The target is SAR-endolysin.

Target sequence: MNKPLRGAALAAALAGLVALEGSETTAYRDIAGVPTICSGTTAGVKMGDKATPEQCYQMTIKDFQRFERIVLDAIKVPLNVNEQTALTFFCYNVGPVCTTSTAFKRFNQGRATEGCQALAMWNKVTINGQKVVSKGLVNRRNAEIKQCLEPSSQYSSLLW

Starting binder: DLIMMIFVLKLIYFKLQFQIEYLELTDGDDEDTKKRIKKNKKKIKRVKKAIKKLVEILKEENQ

This is the structural model for those sequences.
């Protein structure tokens, strides 16, 4: 029987999300002072805004689809699912400026491996006007690079 | 849909890691801060388990 266990798997995933209620349901300012909510949503967000966990999930899906389109519009060569997902996750984190990156330039030159590796360049945050390396960003870039480099027939890197 | 759910869980995972990094850099010796870090590490373990389960299901659908 190869039917997906969507009901059970979905229930387990939602239970995990509910138990983790770590999403910011009230708007806050990120390090750059930008009004932000949920898992990093900034579009249309004002201080004082509130969202339920379900609204946060839907906002995150909407943002994912927006950045997916940005990637697909900016990359002029074929991408496999791992490359596309990794670039979308990257753009979700750094914003539309991701299209100006060395990673995007390398992909458009047909140099996908170098494109994936170039994601590592984006590892800094600005604190008090000074750019510093963030360990969390280094870890995230490494996970994105690993997924980006995974052969198209494998999904094991989604776990990392 | 499974890929989307894994994406969301990965966002939560990295948000939790960033919160731990921030807490350690700003006030890591404070006892309340240590409790918050421990709580976030427990959340990370649960998120990783959820991601692993979804990936296993995705692999079964593709086999």
């Amino acid at each position: 029987m190869n039917k997906p266990l969507r009901g059970a798997a979905l229930a387990a995933a939602l239970a995990g999300l509910v138990a983790l209620e770590g999403s910011e349901t009230t708007a806050y300012r990120d390090i750059a002072g930008v009004p932000t909510i949920c898992s990093g949503t900034t579009a249309g967000v004002k201080m004082g805004d509130k969202a339920t966990p379900e609204q946060c999930y839907q906002m995150t899906i909407k943002d994912f689809q927006r950045f997916e389109r940005i990637v697909l519009d900016a990359i002029k060569v074929p991408l496999n699912v791992n490359e596309q997902t990794a670039l979308t996750f990257f753009c979700y984190n750094v914003g539309p400026v991701c299209t100006t990156s060395t990673a995007f330039k390398r992909f458009n030159q047909g140099r996908a491996t170098e494109g994936c590796q170039a994601l590592a360049m984006w590892n800094k945050v600005t604190i008090n006007g000074q750019k510093v390396v963030s360990k969390g960003l280094v870890n995230r870039r490494n996970a994105e690079i690993k997924q980006c480099l995974e052969p198209s027939s494998q999904y094991s890197s989604l776990l990392w | 849909d499974l890929i989307m759910m894994i994406f969301v869980l990965k966002l939560i995972y990295f948000k939790l890691q960033f919160q731990i990094e921030y807490l350690e850099l700003t006030d890591g010796d404070d006892e309340d801060t240590k409790k918050r870090i421990k709580k976030n590490k427990k959340k990370i373990k649960r998120v990783k388990k959820a991601i692993k389960k979804l990936v296993e299901i995705l692999k079964e659908e593709n086999q």

All structures and outcomes here are predictions from a structural model, plausible but untested by experiment.

## Design 1: D1->P/M4->I/L11->K

At the binder's tip, D1 grazes target R6. In helix 1, M4 rests on target I61 and F64, and L11 on target F89 and Y92. The design ranks worse, so the starting binder remains the baseline.

The model cannot place this variant reliably. Burying a lysine charge against two aromatic rings is a plausible cost, though the other mutations may contribute.

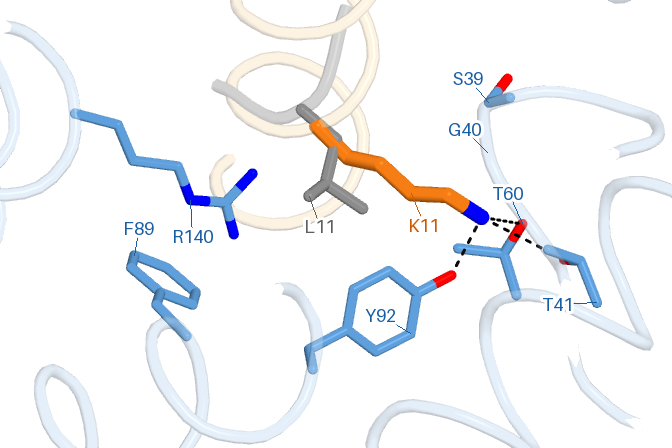
L11->K near target F89, Y92 and R140, with the old side chain gray, the new one orange and target residues blue. Throughout, dashed lines are the polar contacts of just the one model drawn; only those that persist from model to model count as bonds in the text.

## Design 2: F7->M/K10->R/A50->L

In helix 1, F7 sits against target F64, F89 and Y92, while K10 lies along target F89, L158 and W160 and hydrogen-bonds to Q147. A50, in helix 2, has no steady partner. This combination comes out ahead in the prediction and becomes the baseline.

M7 fits among target F64, T85 and F89, R10 keeps the bond to target Q147, and L50 reaches target A13 and G16. Binder E61 also gains a salt bridge to target R6, although some helix 1 contacts lapse. A flexible methionine and a larger hydrophobic surface on helix 2 could both help.

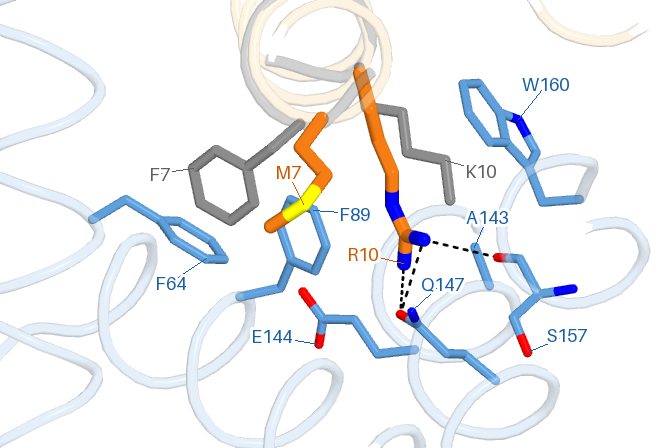
K10->R and F7->M among target F64, F89, Q147 and W160.

## Design 3: I12->K/F18->I

Both sites are in helix 1, where I12 skims target L17, L20 and S39, and F18 leans on target V125. Predicted affinity falls sharply, and the baseline stands.

The new contacts look attractive: K12 forms salt bridges with target E21 and E24, and I18 meets target G136 and L137. However, binder Q17 loses its hydrogen bond to target N139, and binder E61 its salt bridge. Stripping water from the lysine may cost more than pairing repays, but the contacts do not explain so large a drop.

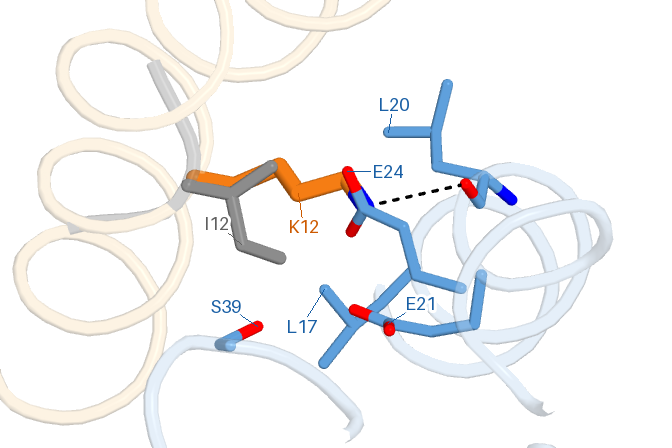
I12->K beside target L17, L20, E21, E24 and S39.

## Design 4: L11->K/I12->F/R46->P

Binder L11 contacts target F89 and Y92, I12 lightly touches target L17, L20 and S39, and R46 brushes target A19 and L20. The variant ranks far worse and is dropped.

No dependable pose emerges. Lysine at position 11 is again a suspect, and proline, lacking a backbone amide hydrogen, could also disrupt helix 2.

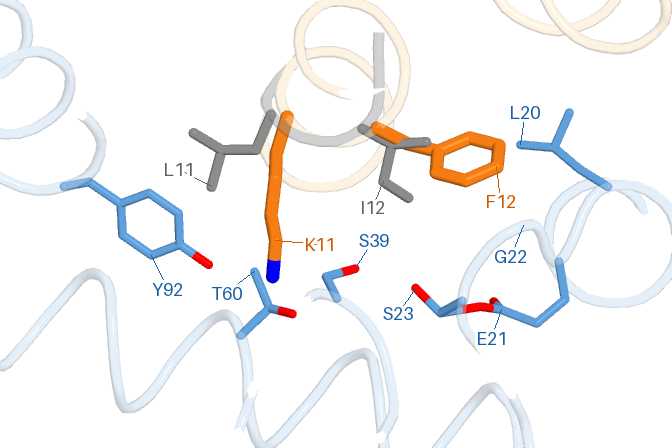
L11->K and I12->F, overlaid on the baseline pose near target L20, E21, S39 and Y92.

## Design 5: K15->D/F18->N/K59->V

In helix 1, K15 lies against target S39 and F18 against target V125. K59, in helix 2, makes no lasting contact. The design comes out behind in the prediction, leaving the baseline unchanged.

D15 hydrogen-bonds to target Y28 and V59 finds target Y155, but N18 hardly reaches target G136, and the bond from binder Q17 to target N139 disappears. Losing nonpolar packing at position 18 may outweigh the gains.

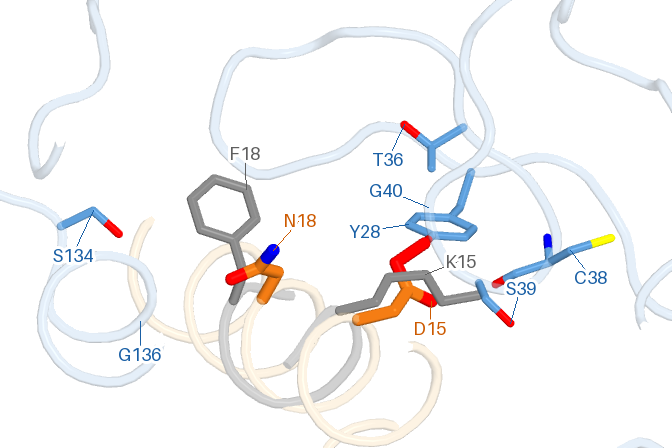
K15->D and F18->N with target Y28, S39 and G136.

## Design 6: R10->Q/K15->Y/I51->K

Binder R10 touches target F89 and W160 and bonds to Q147, while K15 meets target S39. From helix 2, I51 covers target L159 and W160. These mutations are predicted to be severely damaging and are not kept.

The model finds no convincing placement. Putting a charge where I51 covered a hydrophobic patch seems a likely cause, although tyrosine might also crowd position 15.

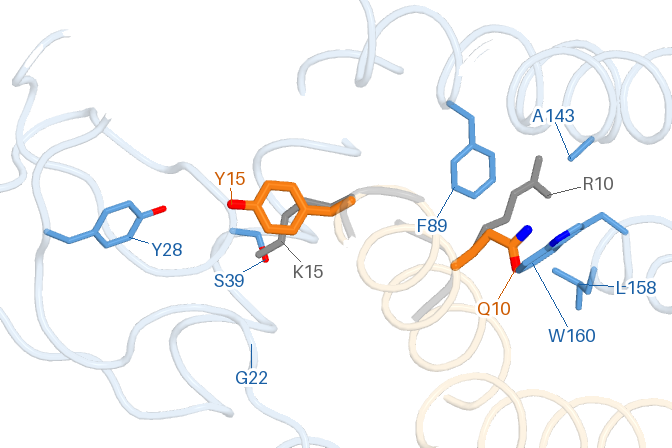
R10->Q and K15->Y, overlaid on the baseline pose near target Y28, S39, F89 and W160.

## Design 7: M5->E/V8->I/E61->I

In helix 1, M5 contacts target A13 and Y57, and V8 target Y57 and T60. In helix 2, E61 touches target M1 and pairs with target R6. The design ranks far lower, so the baseline holds.

Without a trustworthy pose, the cause is uncertain. Glutamate brings charge into nonpolar packing, isoleucine may overfill the valine's space, and position 61 can no longer form a salt bridge.

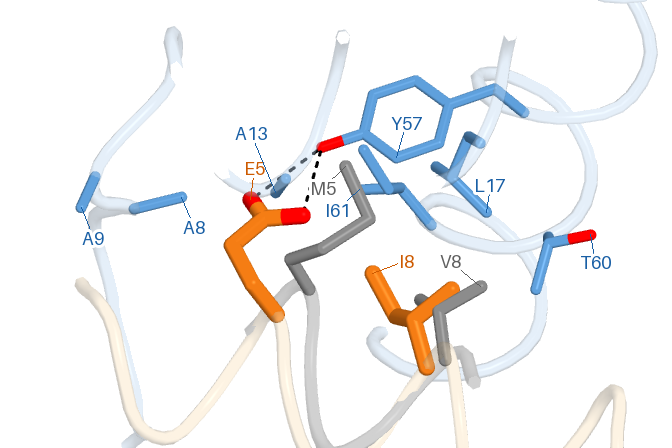
V8->I and M5->E near target A13, Y57 and T60.

## Design 8: L11->N/F18->V/K59->I

Binder L11 sits on target F89 and Y92, F18 sits on target V125, and K59 has no regular partner. Predicted affinity rises, and all three mutations enter the baseline.

N11 retains both aromatic neighbours and adds a hydrogen bond to target R140. That nearby arginine suggests why a neutral amide could suit a site where lysine fares poorly. Binder V18 settles on target G136 and L137, while I59 only grazes target Y155 and L159. The new bond is an appealing explanation, but its contribution is not isolated.

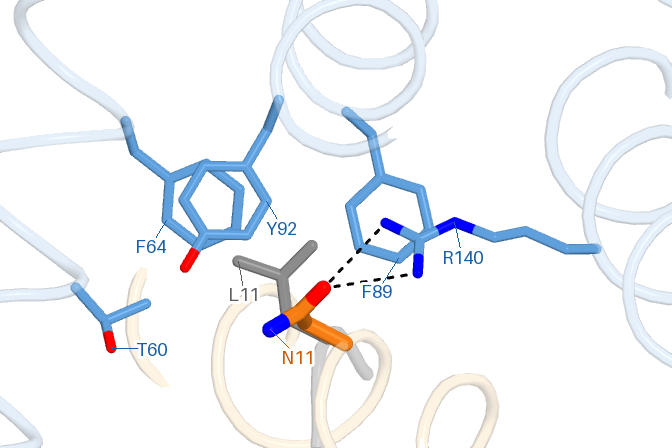
L11->N among target F89, Y92 and R140.

## Design 9: E21->F/V55->L

Binder E21, in helix 1, hydrogen-bonds to target S134 and the backbone of K135 and G136. V55, in helix 2, nestles against target L158 and L159. The pair comes out far behind in the prediction and is discarded.

The variant has no reliable pose. Phenylalanine cannot replace the glutamate's hydrogen bonds, which probably anchor this end of the helix. The larger leucine may add strain.

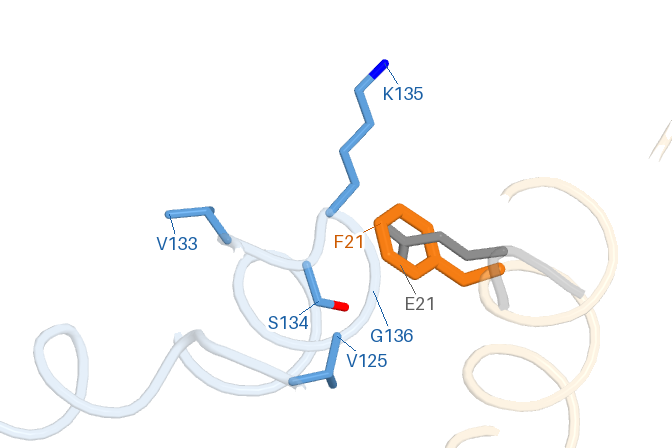
E21->F, overlaid on the baseline pose beside target S134, K135 and G136.

## Design 10: R10->Q/E61->W

In this baseline, R10 runs along target F89, L158 and W160 and bonds to Q147, while binder E61 forms a salt bridge with target R6. The mutations are predicted to be tolerated, with no clear gain, so the baseline stays.

Q10 keeps only target F89, and W61 lies against target R6 and A9. Either the lost polar contacts matter little, or the tryptophan's packing compensates. This also points toward K15->Y or I51->K as the trouble in design 6.

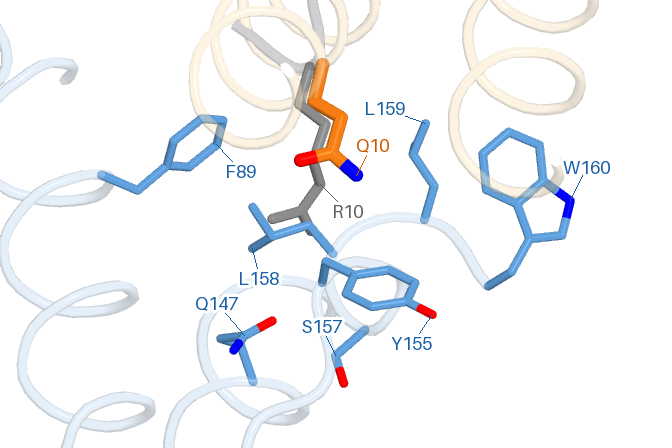
R10->Q with target F89, Q147, L158 and W160.

## Design 11: L58->G/E61->L

Near the end of helix 2, L58 rests on target Y155 and E61 pairs with target R6. The design ranks higher and becomes the baseline.

G58 scarcely touches target Y155, and L61 has no steady contact. The pose shifts, however, bringing binder L2 onto target Y155 and binder I3 onto target Q154 and Y155. Glycine usually destabilizes a helix, but removing the leucine may let helix 1 take over this patch. The two mutations' effects cannot be separated here.

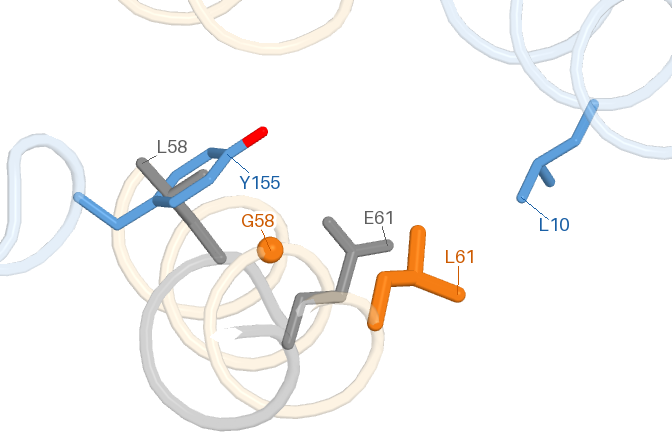
E61->L and L58->G near target L10 and Y155, with the previous binder overlaid on the variant's pose.

## Design 12: L25->I/K53->I

L25, in helix 1, just brushes target I127, and K53, in helix 2, has no stable target contact. Predicted affinity is essentially unchanged, and neither mutation is carried forward.

I25 now sits against target I127, while I53 remains unengaged. Binder M5, L9 and L54 lose contacts with target A15, V18 and L14, respectively, which may cancel the local gain.

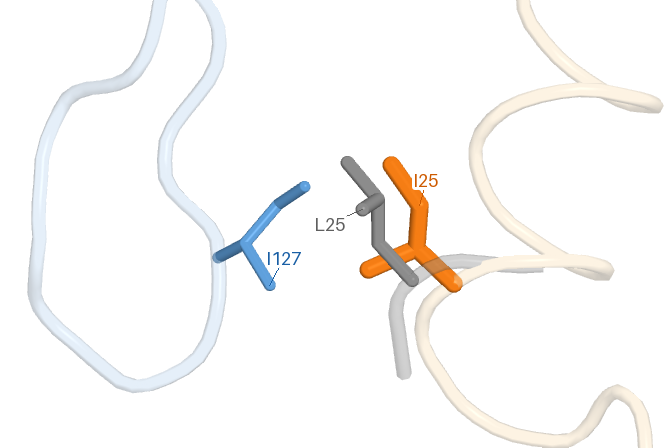
L25->I next to target I127.

## Design 13: N11->S/Q19->D/G58->L

Binder N11 contacts target F89 and Y92 and bonds to R140. Q19, also in helix 1, has no steady partner, and G58 is just within reach of target Y155. The result ranks lower, so the baseline is retained.

S11 keeps only target F89, probably being too short to span the site. L58 regains target Y155, but binder L2 and I6 lose it, and I3 loses target Q154. This fits the idea that the two helices compete for that patch.

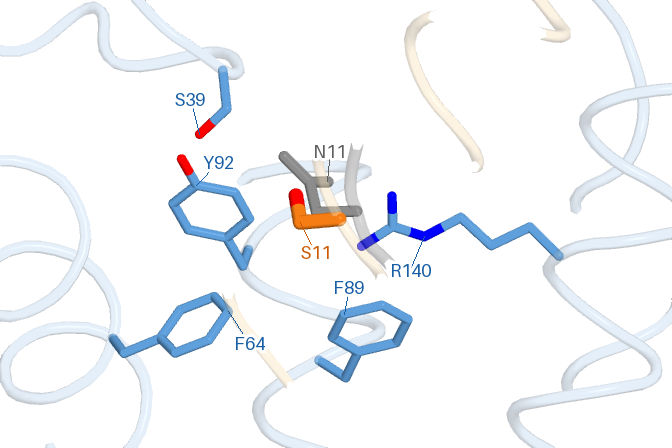
N11->S near target F89, Y92 and R140.

## Design 14: F14->Q/V18->N/E21->H

Along helix 1, F14 is surrounded by target F89, N139, R140, A143 and W160. Binder V18 covers target G136 and L137, and binder E21 bonds to target S134, K135 and G136. Predicted affinity drops steeply, and the baseline is unchanged.

The model gives no credible pose. Two hydrophobic side chains and a hydrogen-bonding carboxylate vanish together, probably releasing this stretch of helix, though their individual shares are unknown.

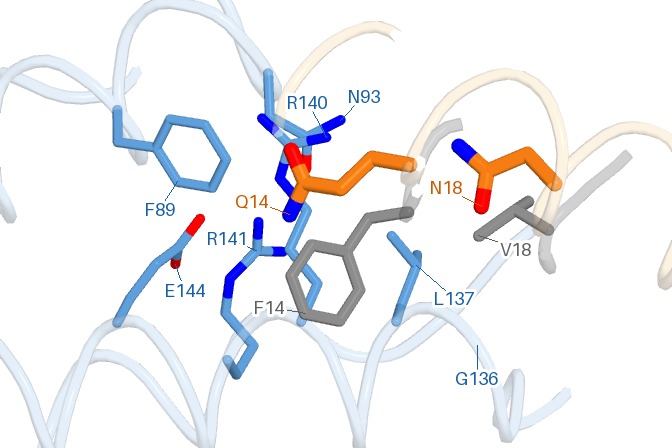
F14->Q and V18->N, overlaid on the baseline pose near target F89, G136, L137 and R140.

## Design 15: M7->F/F14->W/K15->Q

Binder M7 touches target F64, T85, F89 and L158, and F14 occupies the site lined by target F89, N139, R140, A143 and W160. K15 bonds to target Y28 and leans on S39. The design ranks far worse and is set aside.

F7 retains only target F64. W14 keeps the same neighbours, and Q15 trades the bond to target Y28 for one to the backbone of target S39. Binder V8 also loses target F64. Two bulkier, rigid side chains on one helix face may prevent it from seating closely.

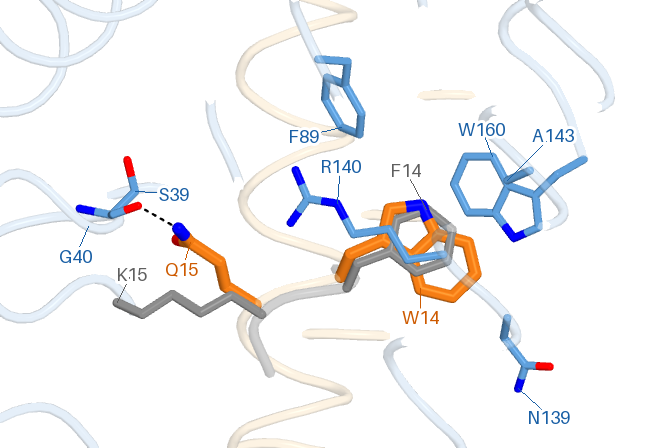
F14->W and K15->Q with target S39, F89, R140 and W160.

## Design 16: I3->L/M5->P

Early in helix 1, I3 contacts target Q154 and Y155, and M5 contacts target L14, A15 and V18. The design comes out level in the prediction, so the baseline stands.

L3 touches target Q154 and L158, P5 meets target Y57, and the backbone of binder L2 gains a hydrogen bond to target Y155. Proline is probably tolerated because it lies near the helix's start, where its missing amide hydrogen matters less.

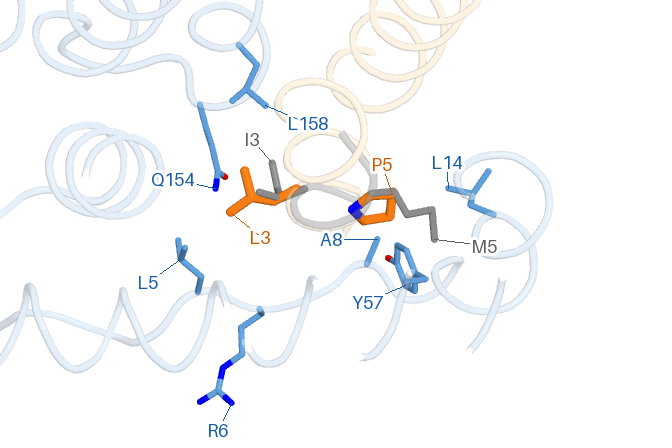
M5->P and I3->L near target L14, Y57, Q154 and L158.

## What the predictions favor

The best binder is design 11, which ranks far better than the start and has a confidently predicted interface. It carries F7->M/K10->R/L11->N/F18->V/A50->L/L58->G/K59->I/E61->L.

Its sequence: DLIMMIMVLRNIYFKLQVQIEYLELTDGDDEDTKKRIKKNKKKIKRVKKLIKKLVEIGIELNQ

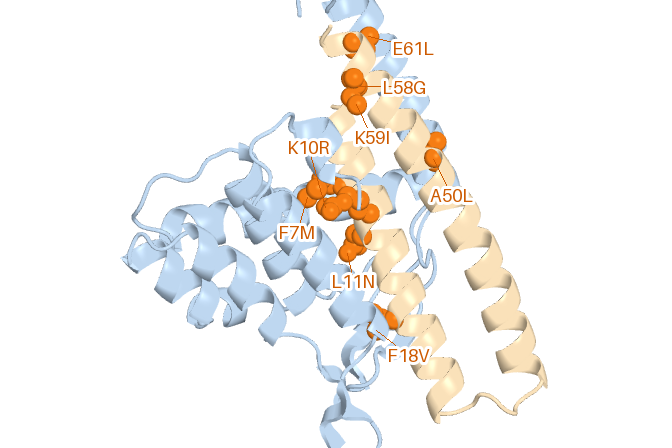
The whole final complex, with the target pale blue, the binder pale orange and side chains that differ from the start as orange spheres.

Helix 1 carries most of the interface. The predictions favor nonpolar side chains from binder positions 2 to 9, including a flexible methionine at 7 against target F64 and F89. They favor phenylalanine at 14, between target F89 and W160, and a compact valine at 18 over target G136 and L137. Because mutations came in groups, these preferences are inferences.

The favored polar residues have specific partners: asparagine at 11 for target R140, lysine at 15 for target Y28, and glutamate at 21 for target S134 and the adjoining backbone. Arginine at 10 reaches target Q147, although glutamine can be tolerated there. Helix 2 supports the interface with hydrophobic residues at 51 and 55 against target W160 and L159, while a small residue at 58 appears to leave target Y155 available to helix 1.

The predictions disfavor designs with lysine at binder positions 11, 12 or 51, glutamate at 5, asparagine at 18, or proline within helix 2. They also argue against replacing the carboxylate at 21 or enlarging positions 7 and 14 together.